# Side-chain preferences of a minibinder against a spider PDZ domain

A tryptophan on a strand near the N-terminus was the most distinctive residue of the site studied here, on a PDZ domain-containing protein from Nephilidae. A 91-residue minibinder was altered by one or two swaps at a time, and each variant was compared with the current lead, the best design up to that point. All complexes were computer models, and all binding outcomes were predicted from them rather than measured.

Target sequence: MSAKCIWVQLNGPPWGFRMKEEIKGDGASLVVSRVNSKGREQGLKEGDRVLSVNGQPTAEMTHADAQRVIRESSSGIELQIERYSI

Starting binder: SLLLLGEYTVEEVKRHALELARELRRAAREGRNAEEEVRLMARALAWVQHKAKKKQRRRLFEAHKRASEDPPPREALLALAELVEEVVRAQ

Folding the sequences together gives this model.
């Protein structure tokens, strides 16, 4: 198992991706579930786990609040994600 | 503190987190402002929170919140450093 931490800069809405809450074991995480060409060009992939939005850890906010912050942003945002590979 | 924009291995993130924990302890010991160290810790902290157990996450959240006060209590800086070390070393 291999994992990487990646910072992705998104340049403004439309953001080019969707997220879902994924519940496993004793926790839940915010996972990129769909990415279009804009999202891919900016560095996102389906399955990415979103760890922070504009420097704020998603663990410190509800997943609904994290989604709302992204949806309501009118300028660029920075996402920190974790990506697994085999 | 070297977490820049880009792509990092898990080992690089762990090393950075431990380095920042050391810097927080130093700042607390010296009675210095640690605003920059706390800001840089936030980048590593998202990963640390993601790996932490449920009870550790609550403690990390509270320590980070207190360490972000102006001025941060010395005890909050030390607690944040200790919790980060605890989580990272279990990985």
């Amino acid at each position: 198992m291999s994992a990487k931490c990646i910072w992705v800069q998104l340049n403004g809405p439309p953001w080019g991706f969707r997220m879902k809450e994924e519940i496993k074991g004793d926790g839940a995480s915010l996972v990129v579930s769909r990415v279009n060409s804009k999202g891919r060009e900016q560095g996102l992939k389906e399955g990415d786990r979103v760890l922070s939005v504009n420097g704020q850890p998603t663990a410190e906010m509800t997943h609904a609040d994290a989604q709302r912050v992204i949806r309501e942003s009118s300028s660029g945002i920075e996402l920190q994600i974790e990506r697994y590979s085999i | 503190s070297l977490l820049l924009l880009g792509e990092y291995t898990v080992e690089e993130v762990k090393r950075h987190a431990l380095e920042l924990a050391r810097e927080l302890r130093r700042a607390a010991r010296e009675g210095r402002n640690a605003e920059e160290e706390v800001r840089l810790m936030a980048r590593a902290l998202a990963w640390v929170q993601h790996k932490a157990k449920k009870k550790q996450r609550r403690r990390l959240f509270e320590a980070h919140k207190r360490a972000s006060e102006d001025p941060p209590p010395r005890e909050a800086l030390l607690a944040l450093a200790e919790l980060v070390e605890e989580v990272v070393r279990a990985q």

In the starting model, a short binder strand paired with the target strand bearing Cys5 and Trp7, while the binder's second helix lay across the target's Leu51, Pro57 and Glu82.

## 1. W47Y+Q49F

With W47Y+Q49F, predicted affinity diminished relative to the starting design. Both swaps lay in the binder's second helix. Tyr47 still touched the target's Cys5 and Leu51 but lacked the tryptophan's hydrogen bond to Glu82, while Phe49 moved from the target's Ala59 to Pro57 and Glu60. The missing bond was a plausible, though untested, cause.

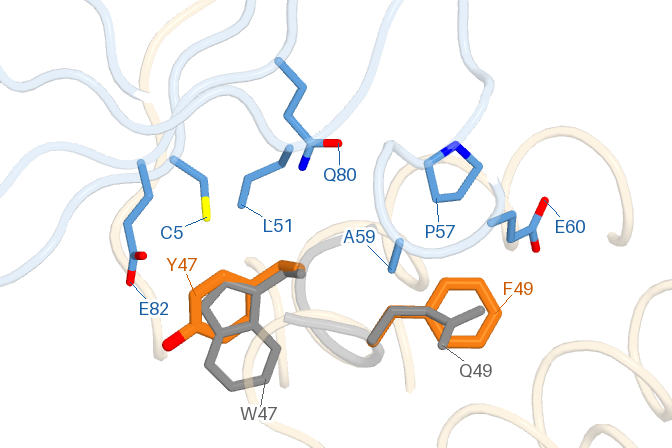
W47Y+Q49F near target Cys5, Leu51, Pro57 and Glu82, with old side chains gray, new ones orange and target residues blue. Dashes in these pictures mark polar contacts in a single prediction; the text goes by what most predictions agree on, which may be fewer bonds.

## 2. K51E+R57K

K51E+R57K on the binder sent predicted binding sharply down, and the complex could not be modeled reliably. Binder Lys51 had formed a salt bridge with the target's Glu82 and a hydrogen bond with Tyr84, whereas Arg57, in the third helix, only grazed target Asp26. Placing one acid beside another was the likelier liability.

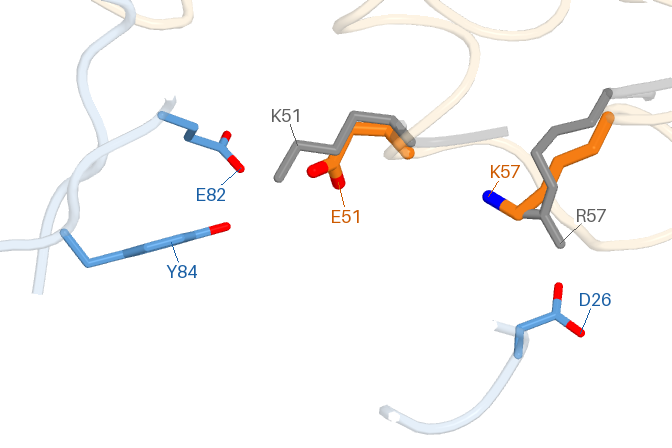
K51E+R57K with target Asp26, Glu82 and Tyr84.

## 3. L4K+Y8V

The L4K+Y8V mutant was predicted to bind more avidly and became the current lead. Binder Lys4 gave up a marginal loop contact with the target's Trp7. Val8 kept the tyrosine's backbone hydrogen bond to target Cys5 and its contact with Trp7, and binder Val10 gained a backbone bond to target Ala3. Valine favors strands and may have improved the pairing, although this variant could not separate the swaps.

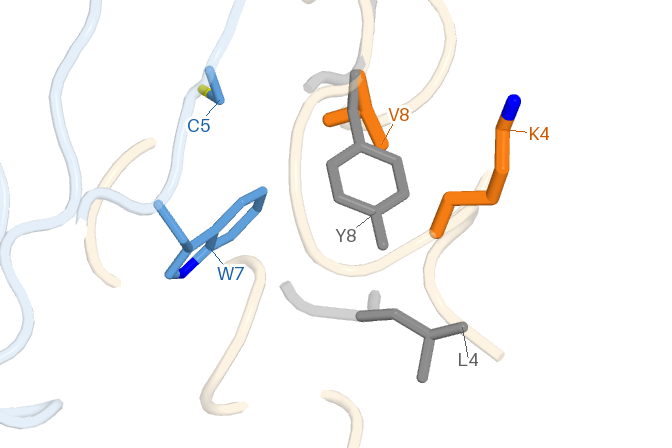
L4K+Y8V with target Cys5 and Trp7.

## 4. L5T+K53G

The computed verdict on L5T+K53G was strongly detrimental. Binder Thr5 brushed the target's Trp7, where leucine had made no stable contact, and Gly53 stayed as marginal to target Asp26 as the lysine had been. These loop contacts did not explain the loss.

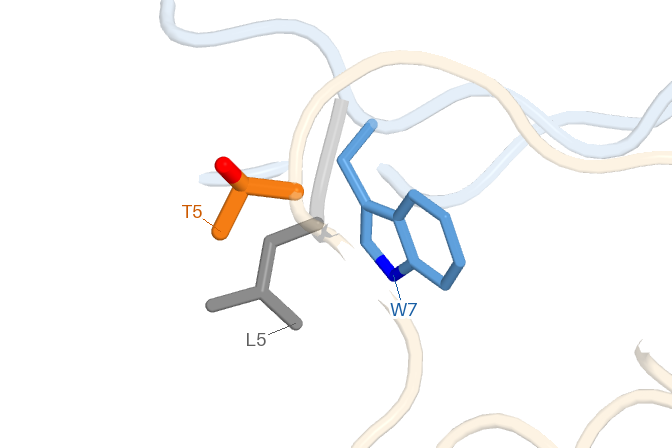
L5T with target Trp7.

## 5. E7R+A46L

Following E7R+A46L, predicted binding was greatly reduced, and no dependable binding mode emerged. Glu7 on the binder strand had formed a salt bridge with the target's Lys4, which arginine would be expected to repel. Binder Ala46 had rested against target Leu51 and Pro57, where leucine may also have fitted poorly.

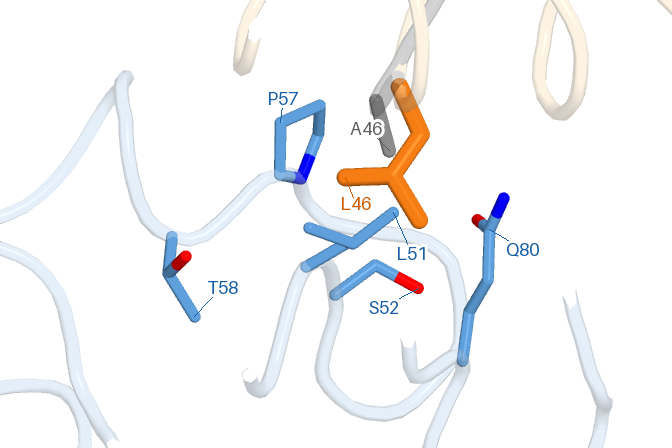
A46L, laid onto the earlier design's pose, with target Leu51, Ser52 and Pro57.

## 6. H50R+K53A

H50R+K53A was expected to weaken the complex severely. Binder His50 had touched the target's Leu51 and hydrogen-bonded to Glu82; arginine kept the first contact but reached Ser29 in place of Glu82. Binder Ala53 lost a faint contact with target Asp26. Either swap could have mattered, particularly as both variants lacking Lys53 fared badly.

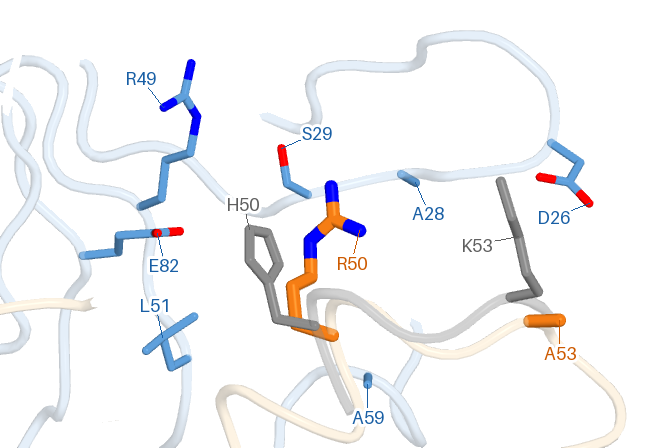
H50R+K53A with target Asp26, Ser29, Leu51 and Glu82.

## 7. L2I+R43A

Predicted affinity diminished with L2I+R43A. Binder position 2 stayed clear of the target. In the second helix, Ala43 touched the target's Trp7 and made a backbone hydrogen bond to Gln80, both of which the arginine had only skimmed in the current lead. However, binder Val10 lost contact with target Lys4, and binder Ala46 with target Leu51, so the local gain may have been offset elsewhere.

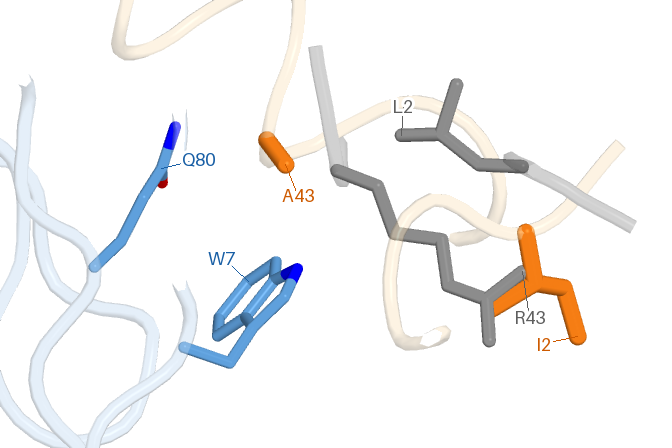
L2I+R43A with target Trp7 and Gln80.

## 8. A46W

A46W on the binder drove predicted binding far down and left the placement uncertain. The alanine had sat against the target's Leu51 and Pro57, and a large, rigid indole probably could not fit between that surface and the binder helix.

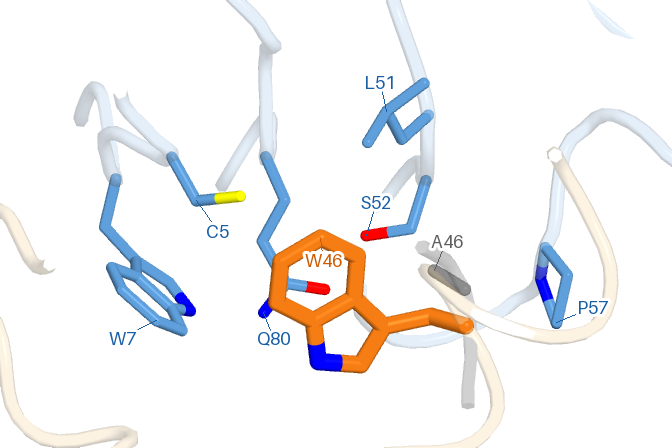
A46W with target Leu51, Ser52, Pro57 and Gln80.

## 9. E7D

The E7D mutant was predicted to bind far less avidly. Binder Asp7 still touched the target's Ile6 but lost the salt bridge to Lys4, and the backbone bond from binder Gly6 to target Trp7 also disappeared. Since the charge was unchanged, the shorter reach of aspartate, or its poorer fit to a strand, was probably responsible.

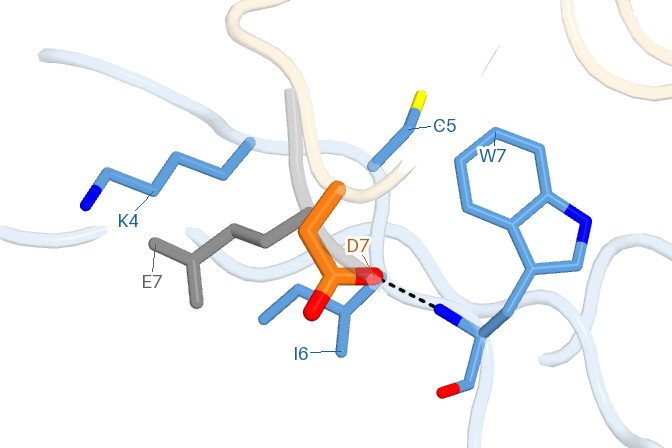
E7D with target Lys4, Ile6 and Trp7.

## 10. G6S

G6S was computed to be beneficial and was carried into the current lead. Serine, in the loop just before the binder strand, retained the glycine's backbone hydrogen bond to the target's Trp7, and binder Gln49 gained contact with target Glu60. Being less flexible than glycine, serine may have steadied the entry to the strand.

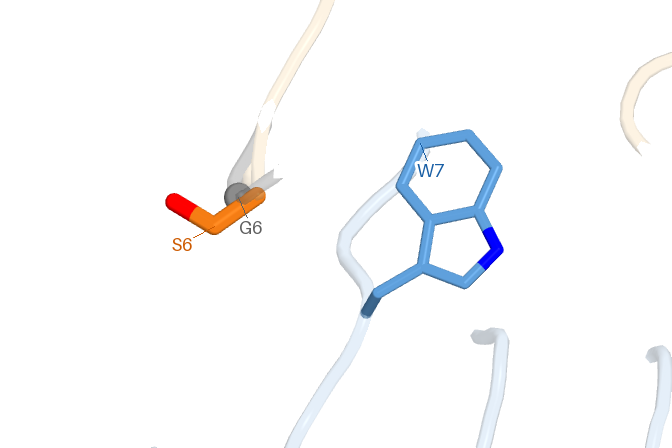
G6S with target Trp7.

## 11. V8E+Q56Y

Following V8E+Q56Y, predicted binding was much reduced, with no trustworthy model of the complex. Binder Gln56, in the third helix, had made no lasting target contact, whereas Val8 had paired with the target's Cys5 and lain against Trp7. A charge at this nonpolar contact was the more probable cause.

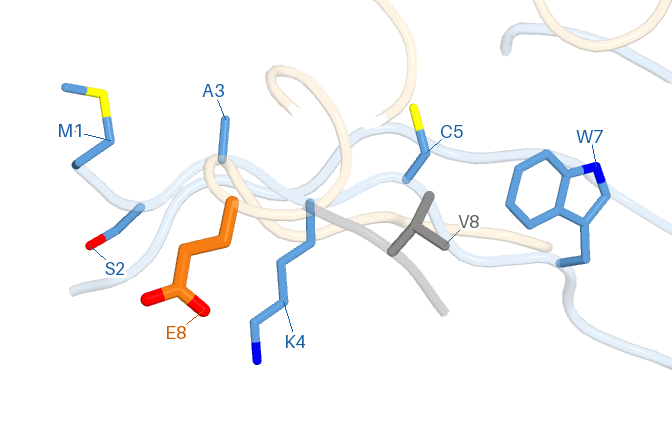
V8E, laid onto the earlier design's pose, with target Cys5 and Trp7.

## 12. V8Y

V8Y was expected to weaken the complex greatly. The restored tyrosine made the same backbone bond to the target's Cys5 and also touched Trp7, so the contacts offered no explanation. This isolated reversal did suggest that valine had contributed to the gain in variant 3.

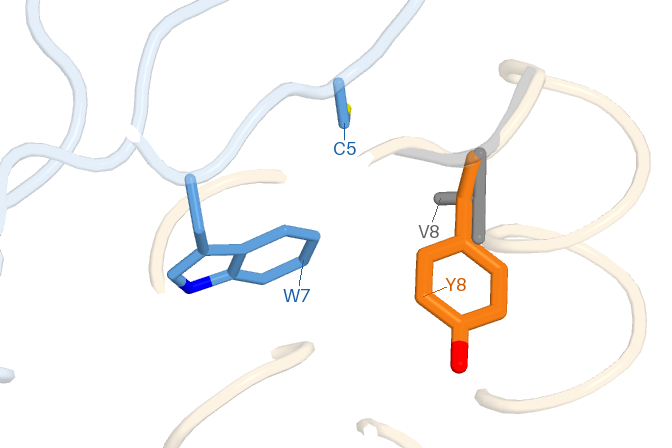
V8Y with target Cys5 and Trp7.

## 13. A46I+Q49F

With A46I+Q49F, predicted affinity improved, and both swaps joined the current lead. Binder Ile46 kept the alanine's contacts with the target's Leu51 and Pro57 and added Ser52, Gly55 and Gln80. Phe49 traded the glutamine's hydrogen bond to target Glu60 for nonpolar contact with Pro57, and binder Arg57 reached target Ala59. Isoleucine apparently filled space that alanine had left open, but neither swap was tested alone.

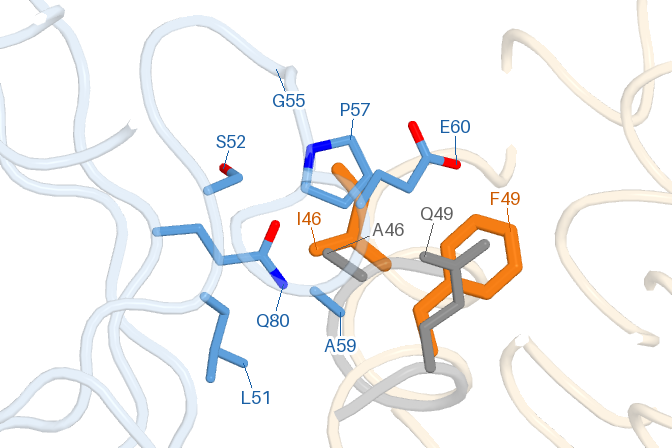
A46I+Q49F with target Leu51, Ser52, Gly55, Pro57, Glu60 and Gln80.

## 14. L5F

L5F on the binder left predicted binding essentially flat, and the swap was not kept. Phenylalanine, like leucine, only grazed the target's Trp7, so the ring evidently found little to engage from this loop.

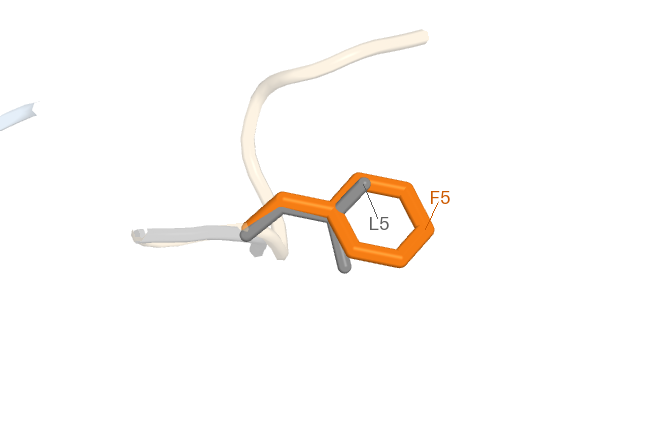
L5F, with no target residue close enough to be drawn.

## 15. E11F

The E11F mutant was predicted to bind about as well as the current lead, which was retained. Neither side chain at this position in the binder's first helix made persistent contact with the target, consistent with the neutral result.

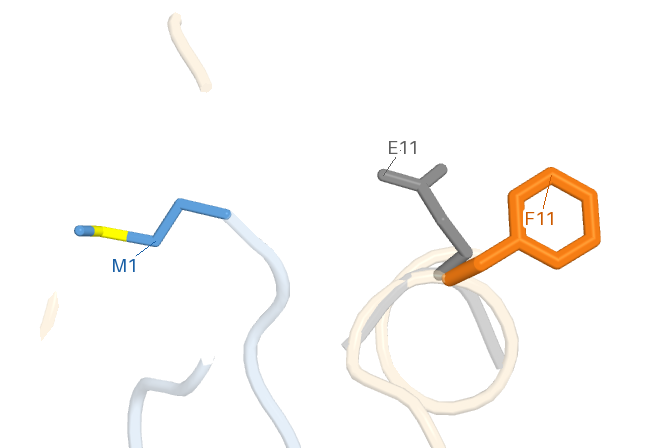
E11F with target Met1.

## 16. W47L+R57L

The computed verdict on W47L+R57L was highly detrimental, and the binder's position became uncertain. Binder Trp47 had covered the target's Cys5 and Leu51 while hydrogen-bonding to Glu82, a bond leucine cannot supply. The swap of binder Arg57, which had touched target Ala59, may have added to the loss.

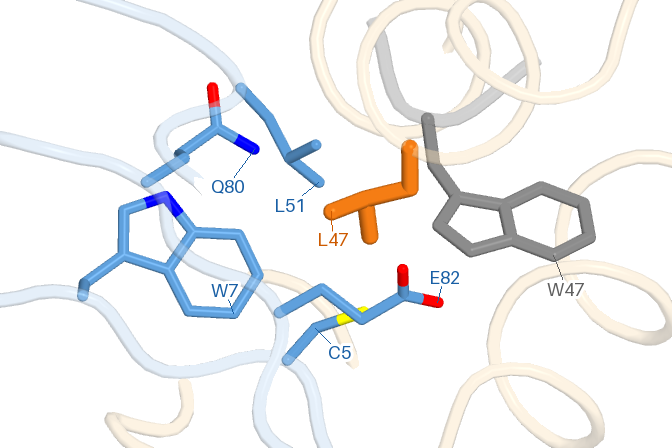
W47L with target Cys5, Leu51 and Glu82.

## 17. V10M+W47H

Following V10M+W47H, predicted binding was sharply reduced. Binder Met10 lost the valine's backbone bond to the target's Ala3 and its contact with Lys4. His47 touched target Cys5, Trp7 and Leu51 but made no hydrogen bond to Glu82. Two parts of the interface were thus disturbed, and either could have accounted for the decline.

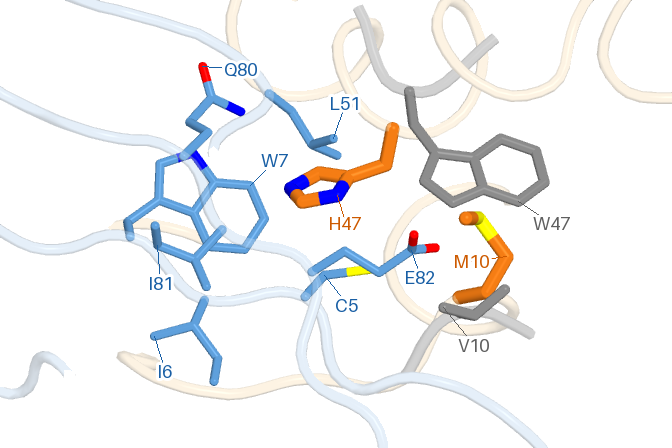
V10M+W47H with target Cys5, Trp7, Leu51 and Glu82.

## The final design and what the predictions favored

The best design was variant 13, carrying L4K+G6S+Y8V+A46I+Q49F. It was predicted to bind far better than the start, through a confidently modeled interface.

Final binder: SLLKLSEVTVEEVKRHALELARELRRAAREGRNAEEEVRLMARALIWVFHKAKKKQRRRLFEAHKRASEDPPPREALLALAELVEEVVRAQ

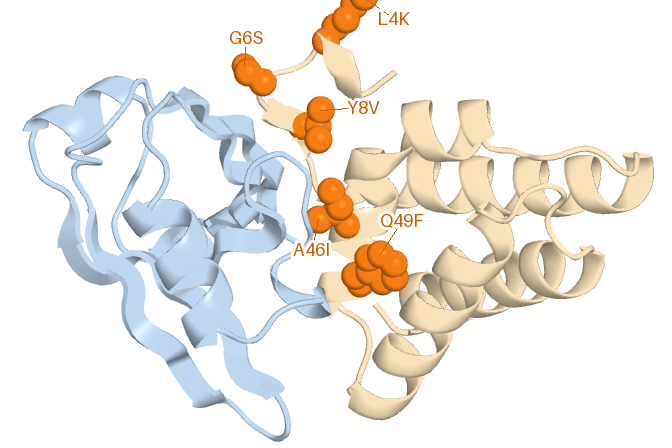
The final complex, with the target pale blue, the binder pale orange and side chains that differ from the start as orange spheres.

The predictions favored a binder that paired its backbone with the target's Ala3, Cys5 and Trp7. Along this stretch, the preferred binder residues were serine at 6, a glutamate long enough to reach target Lys4 at 7, and compact valines at 8 and 10. Aspartate at 7 and tyrosine at 8 were each costly alone, and variants with Arg7 or Glu8 also fared poorly.

On the second helix, the predictions favored Ile46 with Phe49 over the nonpolar patch formed by the target's Leu51 and Pro57. Shape seemed to matter at binder position 46, since tryptophan and the leucine-bearing variant were both disfavored. Binder Trp47 combined a broad nonpolar face with a hydrogen-bond donor for target Glu82, and binder Lys51 supplied the complementary charge. Every variant replacing either of these, or binder Arg43, His50, Lys53 or Arg57, was predicted to be weaker, though always alongside a second swap. The cautious course was to preserve these residues and to avoid placing like charges opposite the target's Lys4 and Glu82.